# Sequential replacements in a three-helix minibinder against a PPC domain-containing protein from Bacillota

The target was a PPC domain-containing protein from Bacillota; the sequence used may be one domain of a longer protein. PPC domains occur in both plants and prokaryotes. The binder was a 65-residue minibinder of three helices. Experimental measurements played no part here: structures and binding outcomes alike are computational predictions.

Target sequence: MKCKKFGGTLVLRVDRGEELIQSIQNACERENVKFGSITGLGAVDHAVVGLYRVAEHRYYSNTFDGEMELTSLVGSVTEMSGRTYLHLHANFATADGQVVGGHLNEAVVSGTGEIFIQIIGGGLGRRADAVTGLNLFDL

Starting binder sequence: NKMEDEVHALLAQGNGIAQNIQVLEERAAELAAELASGAADPAQTKEDYQIVQRYIAELRRMQSV

The predicted pose of the binder on its target:
């Protein structure tokens, strides 16, 4: 993965065979990013996505293999317990033009990944919420 | 089951599979240490350990080969 800062934005090129979440994590740690928004696009051949049903306290996962277009990646970087905390959602277009997606757990680049991290000044933490079971923005 | 709820909440929180495995391995090590040092409820602690190990195995199967 290659990373360069342009003003308040990190620009990442994620290369074939590399995993998106680990690449973004590594870039945020290297540049000491404490708060920001994330967007991206690319081409992948392995994706794991999910959905959390709050009332059930249950996470449902799906795995997709084969060449797909990463048509949207959106998310945030915050801090929790002194560590980088990523929250990413993604959509993938399959060869027949269907779209699959959800909460992102893994994506492996088959072509390239183009990622933009807009750094926001200050910082934002996370707060565990007993009702949802989620770590919320600490606002 | 509280341990299953905790694991599913972890899975929902945006970490990648590799980080989730690492967190669960640390949790398993804590449960194992509790069993070795005299857990207050050994049967429950053992059940929780087995639940955590099951999810680690599931996450490893989801990783790219």
């Amino acid at each position: 993965m290659k990373c360069k800062k342009f003003g308040g934005t990190l620009v990442l090129r994620v290369d074939r065979g590399e995993e998106l979440i680990q690449s973004i994590q590594n870039a945020c740690e290297r540049e000491n990013v404490k708060f920001g928004s994330i967007t991206g696009l690319g081409a992948v051949d392995h994706a794991v996505v999910g959905l959390y049903r709050v009332a059930e306290h249950r996470y449902y996962s799906n795995t997709f293999d084969g060449e797909m277009e990463l048509t949207s990646l959106v998310g945030s970087v915050t801090e929790m317990s002194g560590r980088t905390y990523l929250h990413l959602h993604a959509n993938f277009a399959t060869a027949d033009g269907q779209v699959v997606g959800g909460h992102l757990n893994e994506a492996v680049v088959s072509g390239t990944g183009e990622i933009f991290i807009q750094i926001i000044g200050g910082g934002l933490g996370r707060r565990a919420d007993a009702v949802t079971g989620l770590n919320l923005f600490d606002l | 089951n509280k341990m299953e709820d905790e694991v599913h909440a972890l899975l929902a929180q945006g970490n990648g599979i590799a980080q989730n495995i690492q967190v669960l391995e640390e949790r398993a090590a804590e449960l194992a240490a509790e069993l070795a040092s005299g857990a207050a409820d050994p049967a429950q602690t053992k059940e929780d350990y087995q639940i955590v190990q099951r999810y680690i195995a599931e996450l490893r199967r989801m990783q790219s080969v």

The site lay mostly on target strands. Y52, R58 and Y59 formed one area, with Y85, H103 and N135 close by. V48, N105 and E106 formed another, near H46 and S61. Aromatic, polar, charged and hydrophobic groups were therefore all within reach of a small binder.

In the starting design, helix 1 of the binder supplied H8, L11 and A12, which lay against target Y59. Q13, in the loop that followed, reached target Y85 and N135. I17 on helix 2 sat among target V48, N105 and E106, while M62 and S64, near the binder's C-terminus, met target H46. This design was the first parent. Each later design was compared with the parent of the moment and replaced it only if it was predicted to be better.

## 1. H8L and A12P

This design carried two replacements in binder helix 1, H8L and A12P. Together they were expected to reduce affinity, and the parent was kept. In the parent, H8 packed against target R58 and Y59, and its side chain hydrogen-bonded to the backbone of Y59. A12 packed against Y52 and Y59, with a backbone hydrogen bond to H103. The variant had no reliable bound pose, so its new contacts could not be read. A likely factor is that leucine cannot replace histidine's hydrogen bond, though the share of each replacement is unknown.

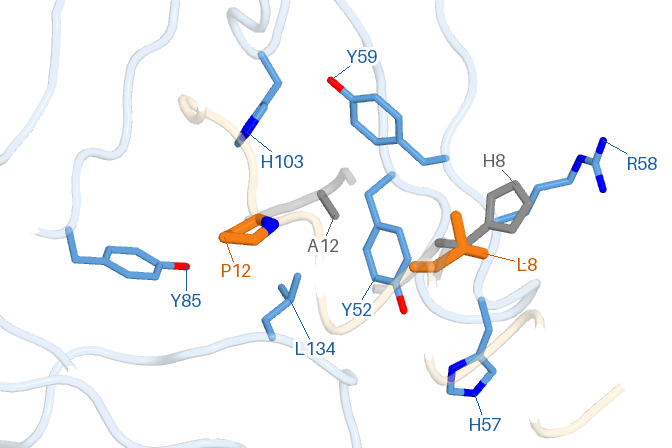
H8L and A12P laid onto the earlier design's pose, with the old side chains gray, the new ones orange and target residues Y52, H57, R58, Y59, Y85, H103 and L134 blue. Only one of the repeated predictions is pictured each time, with dashes for its possible hydrogen bonds; the discussion ignores those that don't recur across predictions.

## 2. D5E and G14A

The replacements were D5E, early in binder helix 1, and G14A, in the loop after it. The design came out behind the parent in the prediction and was not carried forward. D5 had only grazed target H57, and G14 had made light contact with target L86, H87 and H103. Neither new residue could be placed with confidence. Alanine is larger than glycine, so crowding at position 14 is possible, but such slight contacts explain little.

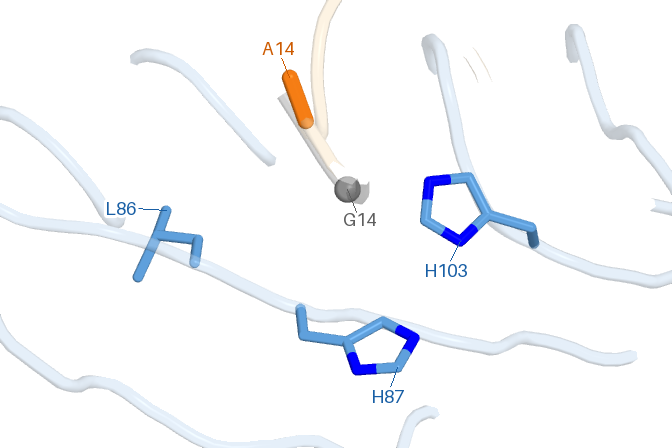
Close-up of G14A with target residues L86, H87 and H103.

## 3. A12G, Q13M and I17H

Three binder positions changed at once: A12G, Q13M and I17H. By the model, this design was less likely to bind, and the parent stayed in place. A12 had packed on target Y52 and Y59. Q13 had packed on Y85 and N135, with a hydrogen bond to N135. I17 had packed on V48, N105 and E106, and its backbone had paired with that of N105. No dependable pose was available for the variant. The replacements removed a methyl group, a polar side chain and a hydrophobic one respectively, which may have weakened several contacts together.

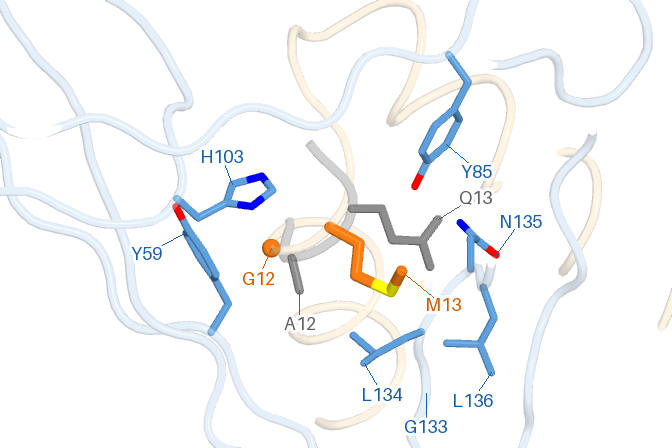
Close-up of Q13M and A12G with target residues Y59, Y85, H103, G133, L134, N135 and L136.

## 4. L11N and A12S

Here L11N and A12S altered neighbouring residues of binder helix 1. The pair was predicted to be deleterious, so the parent was retained. L11 had packed on target Y59, while A12 had touched Y52 and Y59 and made its backbone hydrogen bond to H103. The new contacts could not be resolved. Asparagine is polar where leucine is hydrophobic, and probably suits the face of Y59 less well; the effect of serine cannot be separated from it.

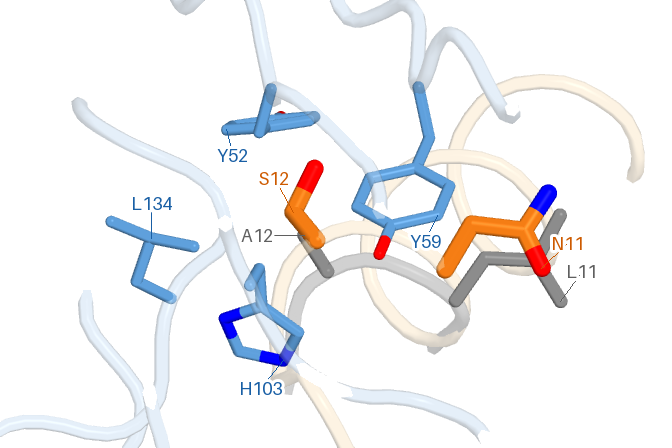
A12S and L11N laid onto the earlier design's pose, with target residues Y52, Y59, H103 and L134.

## 5. H8A and A18L

H8A shortened a side chain on binder helix 1, and A18L enlarged one on helix 2. The modelled interaction got weaker, and the design was set aside. H8 had packed on target R58 and Y59 and hydrogen-bonded to the backbone of Y59, whereas A18 had only brushed target Q22. The variant's pose was too uncertain to interpret. Alanine offers neither the ring nor the polar group of histidine, a plausible contribution to the loss, although A18L may also have mattered.

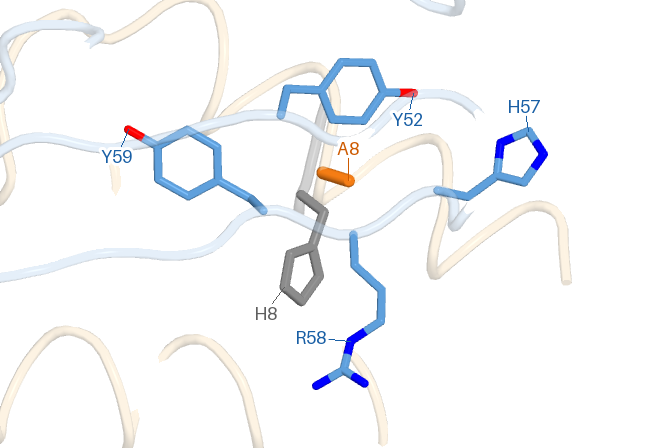
Close-up of H8A with target residues Y52, H57, R58 and Y59.

## 6. Q13H and S64R

Q13H in the first binder loop was combined with S64R near the C-terminus. This design was expected to enhance affinity, and it became the new parent. H13 kept the hydrogen bond to target N135, packed on L134 and N135, and gained a backbone hydrogen bond to Y85. S64 had packed on target H46; R64 packed on D45, H46 and V108, formed salt bridges with D45 and D65, and hydrogen-bonded through its side chain to the backbone of D45. The backbone hydrogen bond from position 64 to E106 remained. Arginine's positive charge beside two acidic residues is a reasonable explanation, but the two replacements were not tested apart.

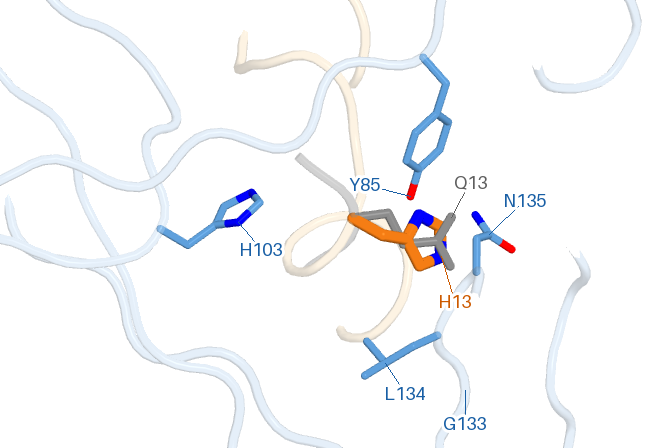
Close-up of Q13H with target residues Y85, H103, G133, L134 and N135.

## 7. I17Q and V65N

The next design replaced I17 on binder helix 2 with glutamine (I17Q) and V65 in the C-terminal tail with asparagine (V65N). It was less likely to bind, by the model, and the parent was unchanged. I17 had packed on target V48, N105 and E106; Q17 packed only on N105, though the backbone pairing there survived. V65 had packed on target V108, whereas N65 merely grazed target G17. Both replacements exchanged a hydrophobic side chain for a polar one, which probably cost packing at one or both positions.

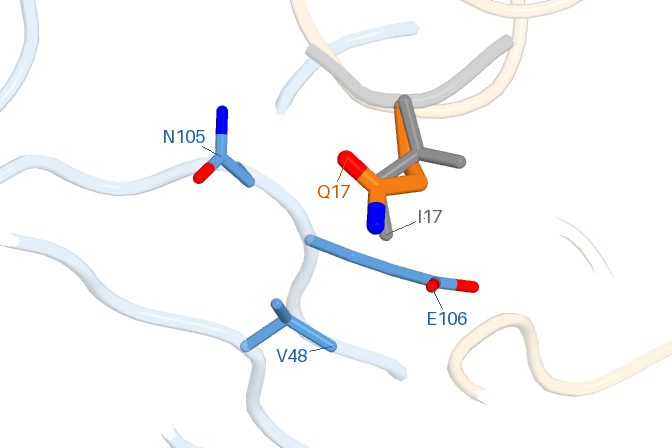
Close-up of I17Q with target residues V48, N105 and E106.

## 8. H8F, N15L and V65K

H8F, N15L and V65K were introduced together. The set was predicted to be deleterious and was not adopted. H8 had packed on target R58 and Y59 and hydrogen-bonded to the backbone of Y59. N15 had packed on L86, with side-chain hydrogen bonds to the backbone of T84 and L86, and V65 had packed on V108. None of the new contacts could be assigned reliably. Phenylalanine keeps an aromatic ring at position 8 but cannot form histidine's hydrogen bond, which may be part of the reason.

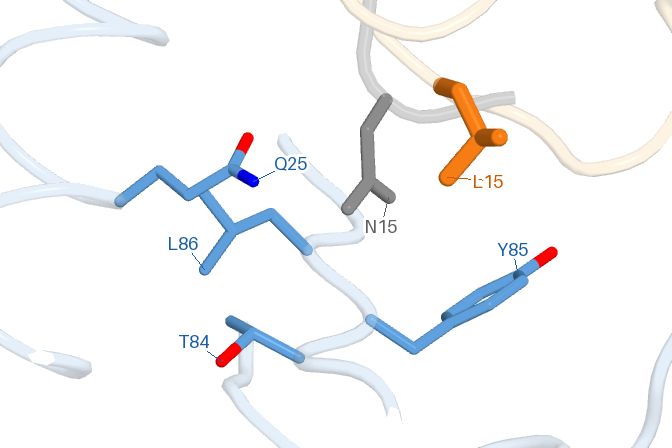
Close-up of N15L with target residues Q25, T84, Y85 and L86.

## 9. A9M, G16A and N20P

This design held A9M in binder helix 1, G16A in the loop and N20P in helix 2. It fell far behind the parent in the prediction, and the parent stood. The original contacts were all light: A9 with target Y52 and G133, G16 with I21 and N105, and N20 with N105. No trustworthy pose emerged for the variant. Methionine and alanine are larger than the residues they replaced, so crowding is one possibility, but contacts this small do not account for so large a drop.

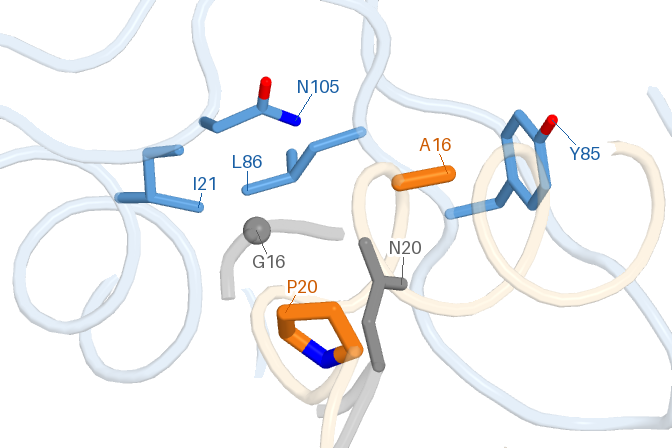
G16A and N20P laid onto the earlier design's pose, with target residues I21, Y85, L86 and N105.

## 10. H8L and R64N

H8L was tried again, now alongside R64N. The modelled interaction became much weaker, and both replacements were dropped. H8 had held its place against target R58 and Y59, while R64 had made salt bridges with D45 and D65 and packed on D45, H46 and V108. The variant's own contacts remained unclear. Asparagine carries no charge to pair with the two acids, which may explain part of the decline; the loss of histidine may explain another part.

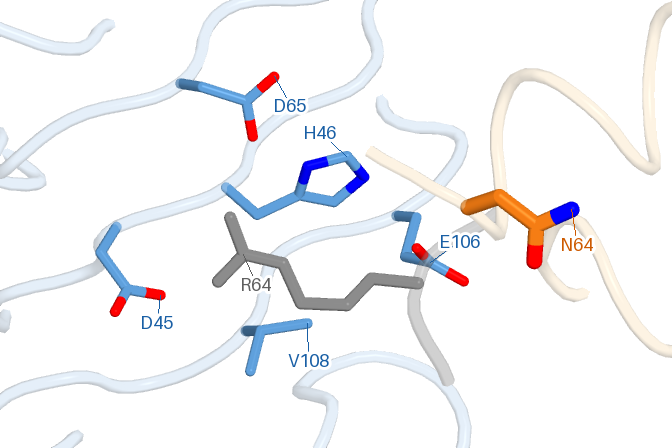
R64N laid onto the earlier design's pose, with target residues D45, H46, D65, E106 and V108.

## 11. M62Q and Q63S

M62Q, at the end of binder helix 3, was paired with Q63S just beyond it. The design came out ahead in the prediction and became the parent. M62 had packed on target V48 and S61; Q62 still packed on V48, hydrogen-bonded to S61 and kept the backbone hydrogen bond to H46. Q63 had only skimmed H46 and E106, whereas S63 hydrogen-bonded to E106. Elsewhere, L11 gained a backbone hydrogen bond to N105, the H13 side chain one to the backbone of G133, and V65 packing on E19. Polar side chains facing polar S61 and charged E106 probably helped, with the credit shared.

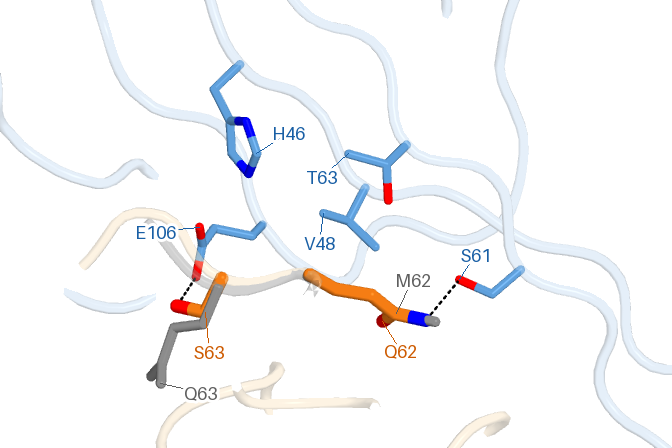
Close-up of M62Q and Q63S with target residues H46, V48, S61, T63 and E106.

## 12. D5P, Q19G and S37E

Three replacements, D5P, Q19G and S37E, were spread over binder helices 1 and 2. Together they were predicted to be beneficial, and all three were carried forward. P5, like D5, only grazed target H57. Q19 had lightly touched target Q25, and G19 had no lasting contact; position 37 had none before or after. A9 now packed on Y52, but H13 lost its packing on N135, and N15 lost its hydrogen bonds to the backbone of T84 and L86. These mixed changes do not explain the gain.

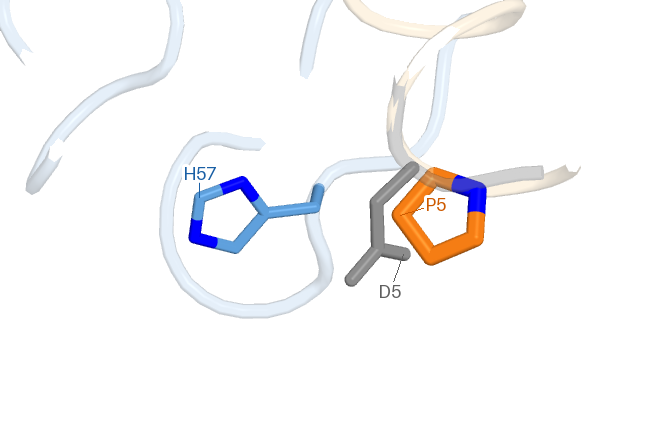
Close-up of D5P with target residue H57.

## 13. N1S and A40P

N1S at the binder's N-terminus and A40P in a loop were predicted to be neutral together, so the parent was kept. Neither position had a lasting target contact before or after replacement, which fits the absence of a clear effect.

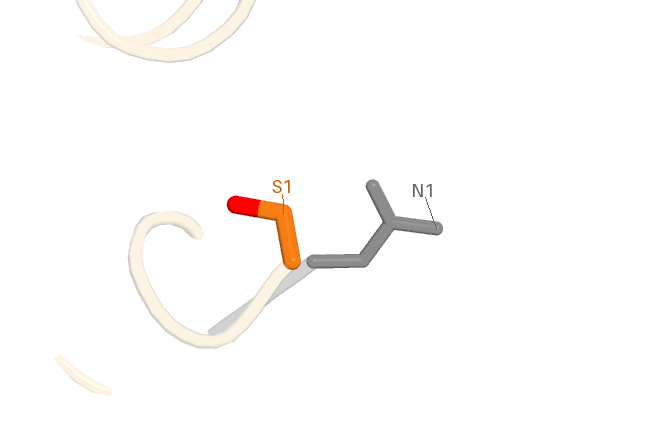
Close-up of N1S, with no target residue close enough to be drawn.

## 14. Q44E and Y55F

Both replacements, Q44E and Y55F, lay on binder helix 3. Predicted affinity was essentially unchanged, and the parent remained. Neither side chain met the target in either version, so the added negative charge and the lost hydroxyl group had no partner there.

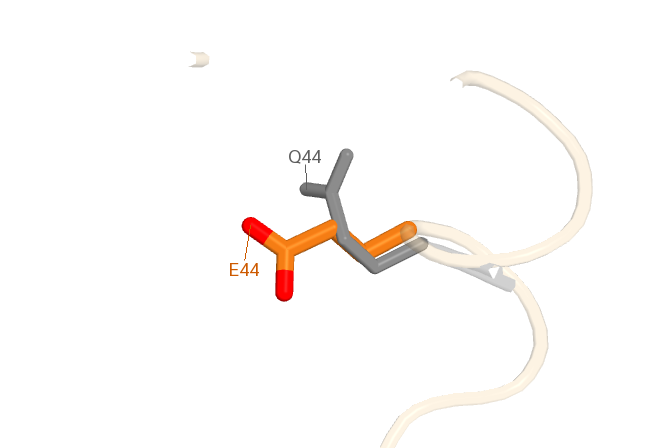
Close-up of Q44E, with no target residue close enough to be drawn.

## 15. Q44E, K46R and A57K

Q44E returned, joined by K46R and A57K, also on helix 3. The model put this design level with the parent, which was not replaced. All three positions stayed clear of the target, and changing their charge or size brought no new contact.

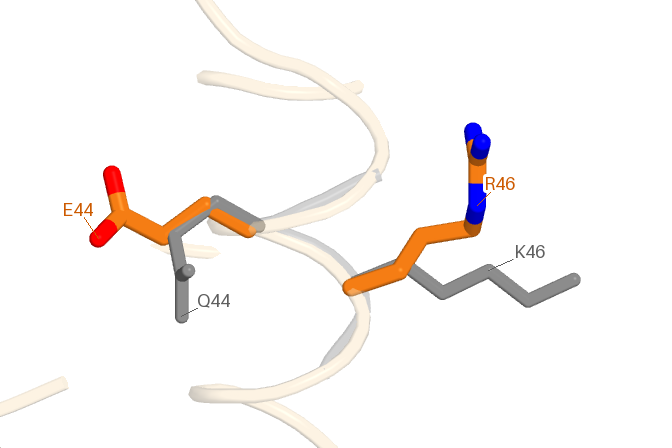
Close-up of Q44E and K46R, with no target residue close enough to be drawn.

## 16. K46R and A57K

With K46R and A57K tested as a pair, the prediction was again neutral and the parent was retained. K46R preserved the positive charge and A57K added one, but neither residue lay against the target.

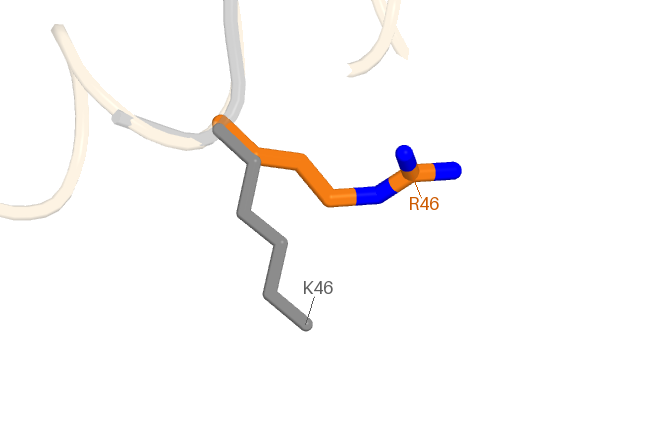
Close-up of K46R, with no target residue close enough to be drawn.

## 17. A40P and R61E

A40P was combined with R61E, a reversal of charge near the end of helix 3. The design was expected to bind about as well as the parent, which was left unchanged. Neither position had a lasting target contact, so even the charge reversal had no visible counterpart at the interface.

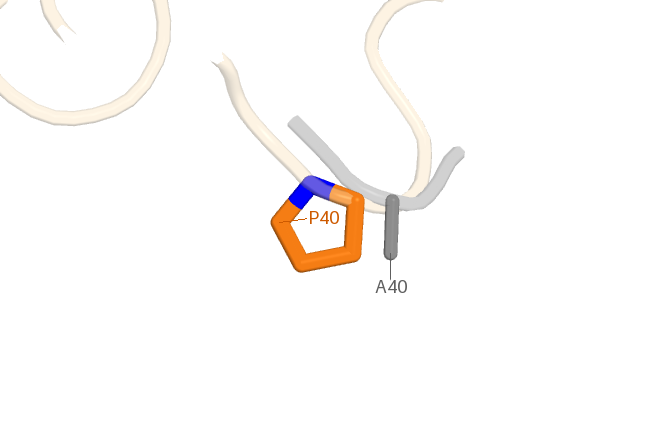
Close-up of A40P, with no target residue close enough to be drawn.

## The final design and what this target favors

The overall best was the design from section 12, which combined Q13H, S64R, M62Q, Q63S, D5P, Q19G and S37E. It was predicted to bind far better than the starting design, with a confident modelled interface.

Final binder sequence: NKMEPEVHALLAHGNGIAGNIQVLEERAAELAAELAEGAADPAQTKEDYQIVQRYIAELRRQSRV

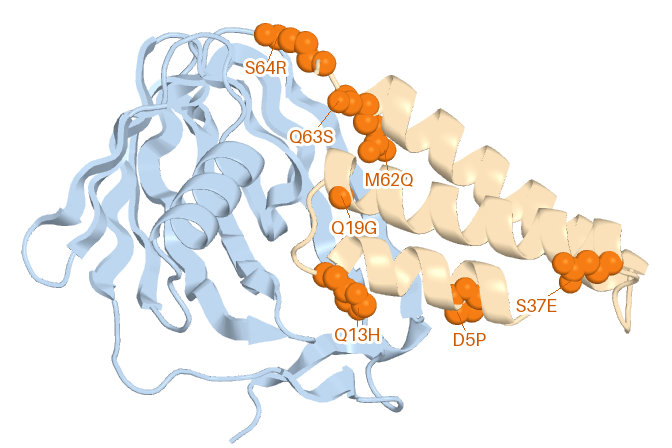
The whole final complex, with the target pale blue, the binder pale orange and the side chains that differ from the start shown as orange spheres.

The predictions favor a binder whose first helix covers target Y52 and Y59. Position 8 appears to need histidine, which combines a ring with a hydrogen bond to the backbone of Y59: leucine, alanine and phenylalanine all appeared in weaker designs, though always with other replacements. Position 11 suits a hydrophobic side chain against Y59, and position 12 a small alanine. Glycine, serine and proline at position 12 all coincided with losses, but never alone.

At position 13, histidine is favored near target H103, G133 and N135. Position 17 calls for a hydrophobic residue such as isoleucine beside V48, since histidine and glutamine both accompanied weaker predictions. Near the C-terminus, the model favors polar residues at positions 62 and 63, facing S61 and E106, and a positive charge at position 64, facing D45 and D65. Valine at position 65 is the safer choice over asparagine or lysine.

It seems wise to avoid removing the histidine at position 8 or the arginine at position 64, and to be cautious about added bulk at positions 9, 14 and 16. The hydrogen bonds of N15 seem less essential, because the best design lacked them. Position 5 remains unclear: glutamate appeared in a weaker design and proline in a better one, each with other replacements. Positions 1, 40, 44, 46, 55, 57 and 61 lie away from the target and tolerated the replacements tried, so they offer freedom for other needs but little expected gain in affinity.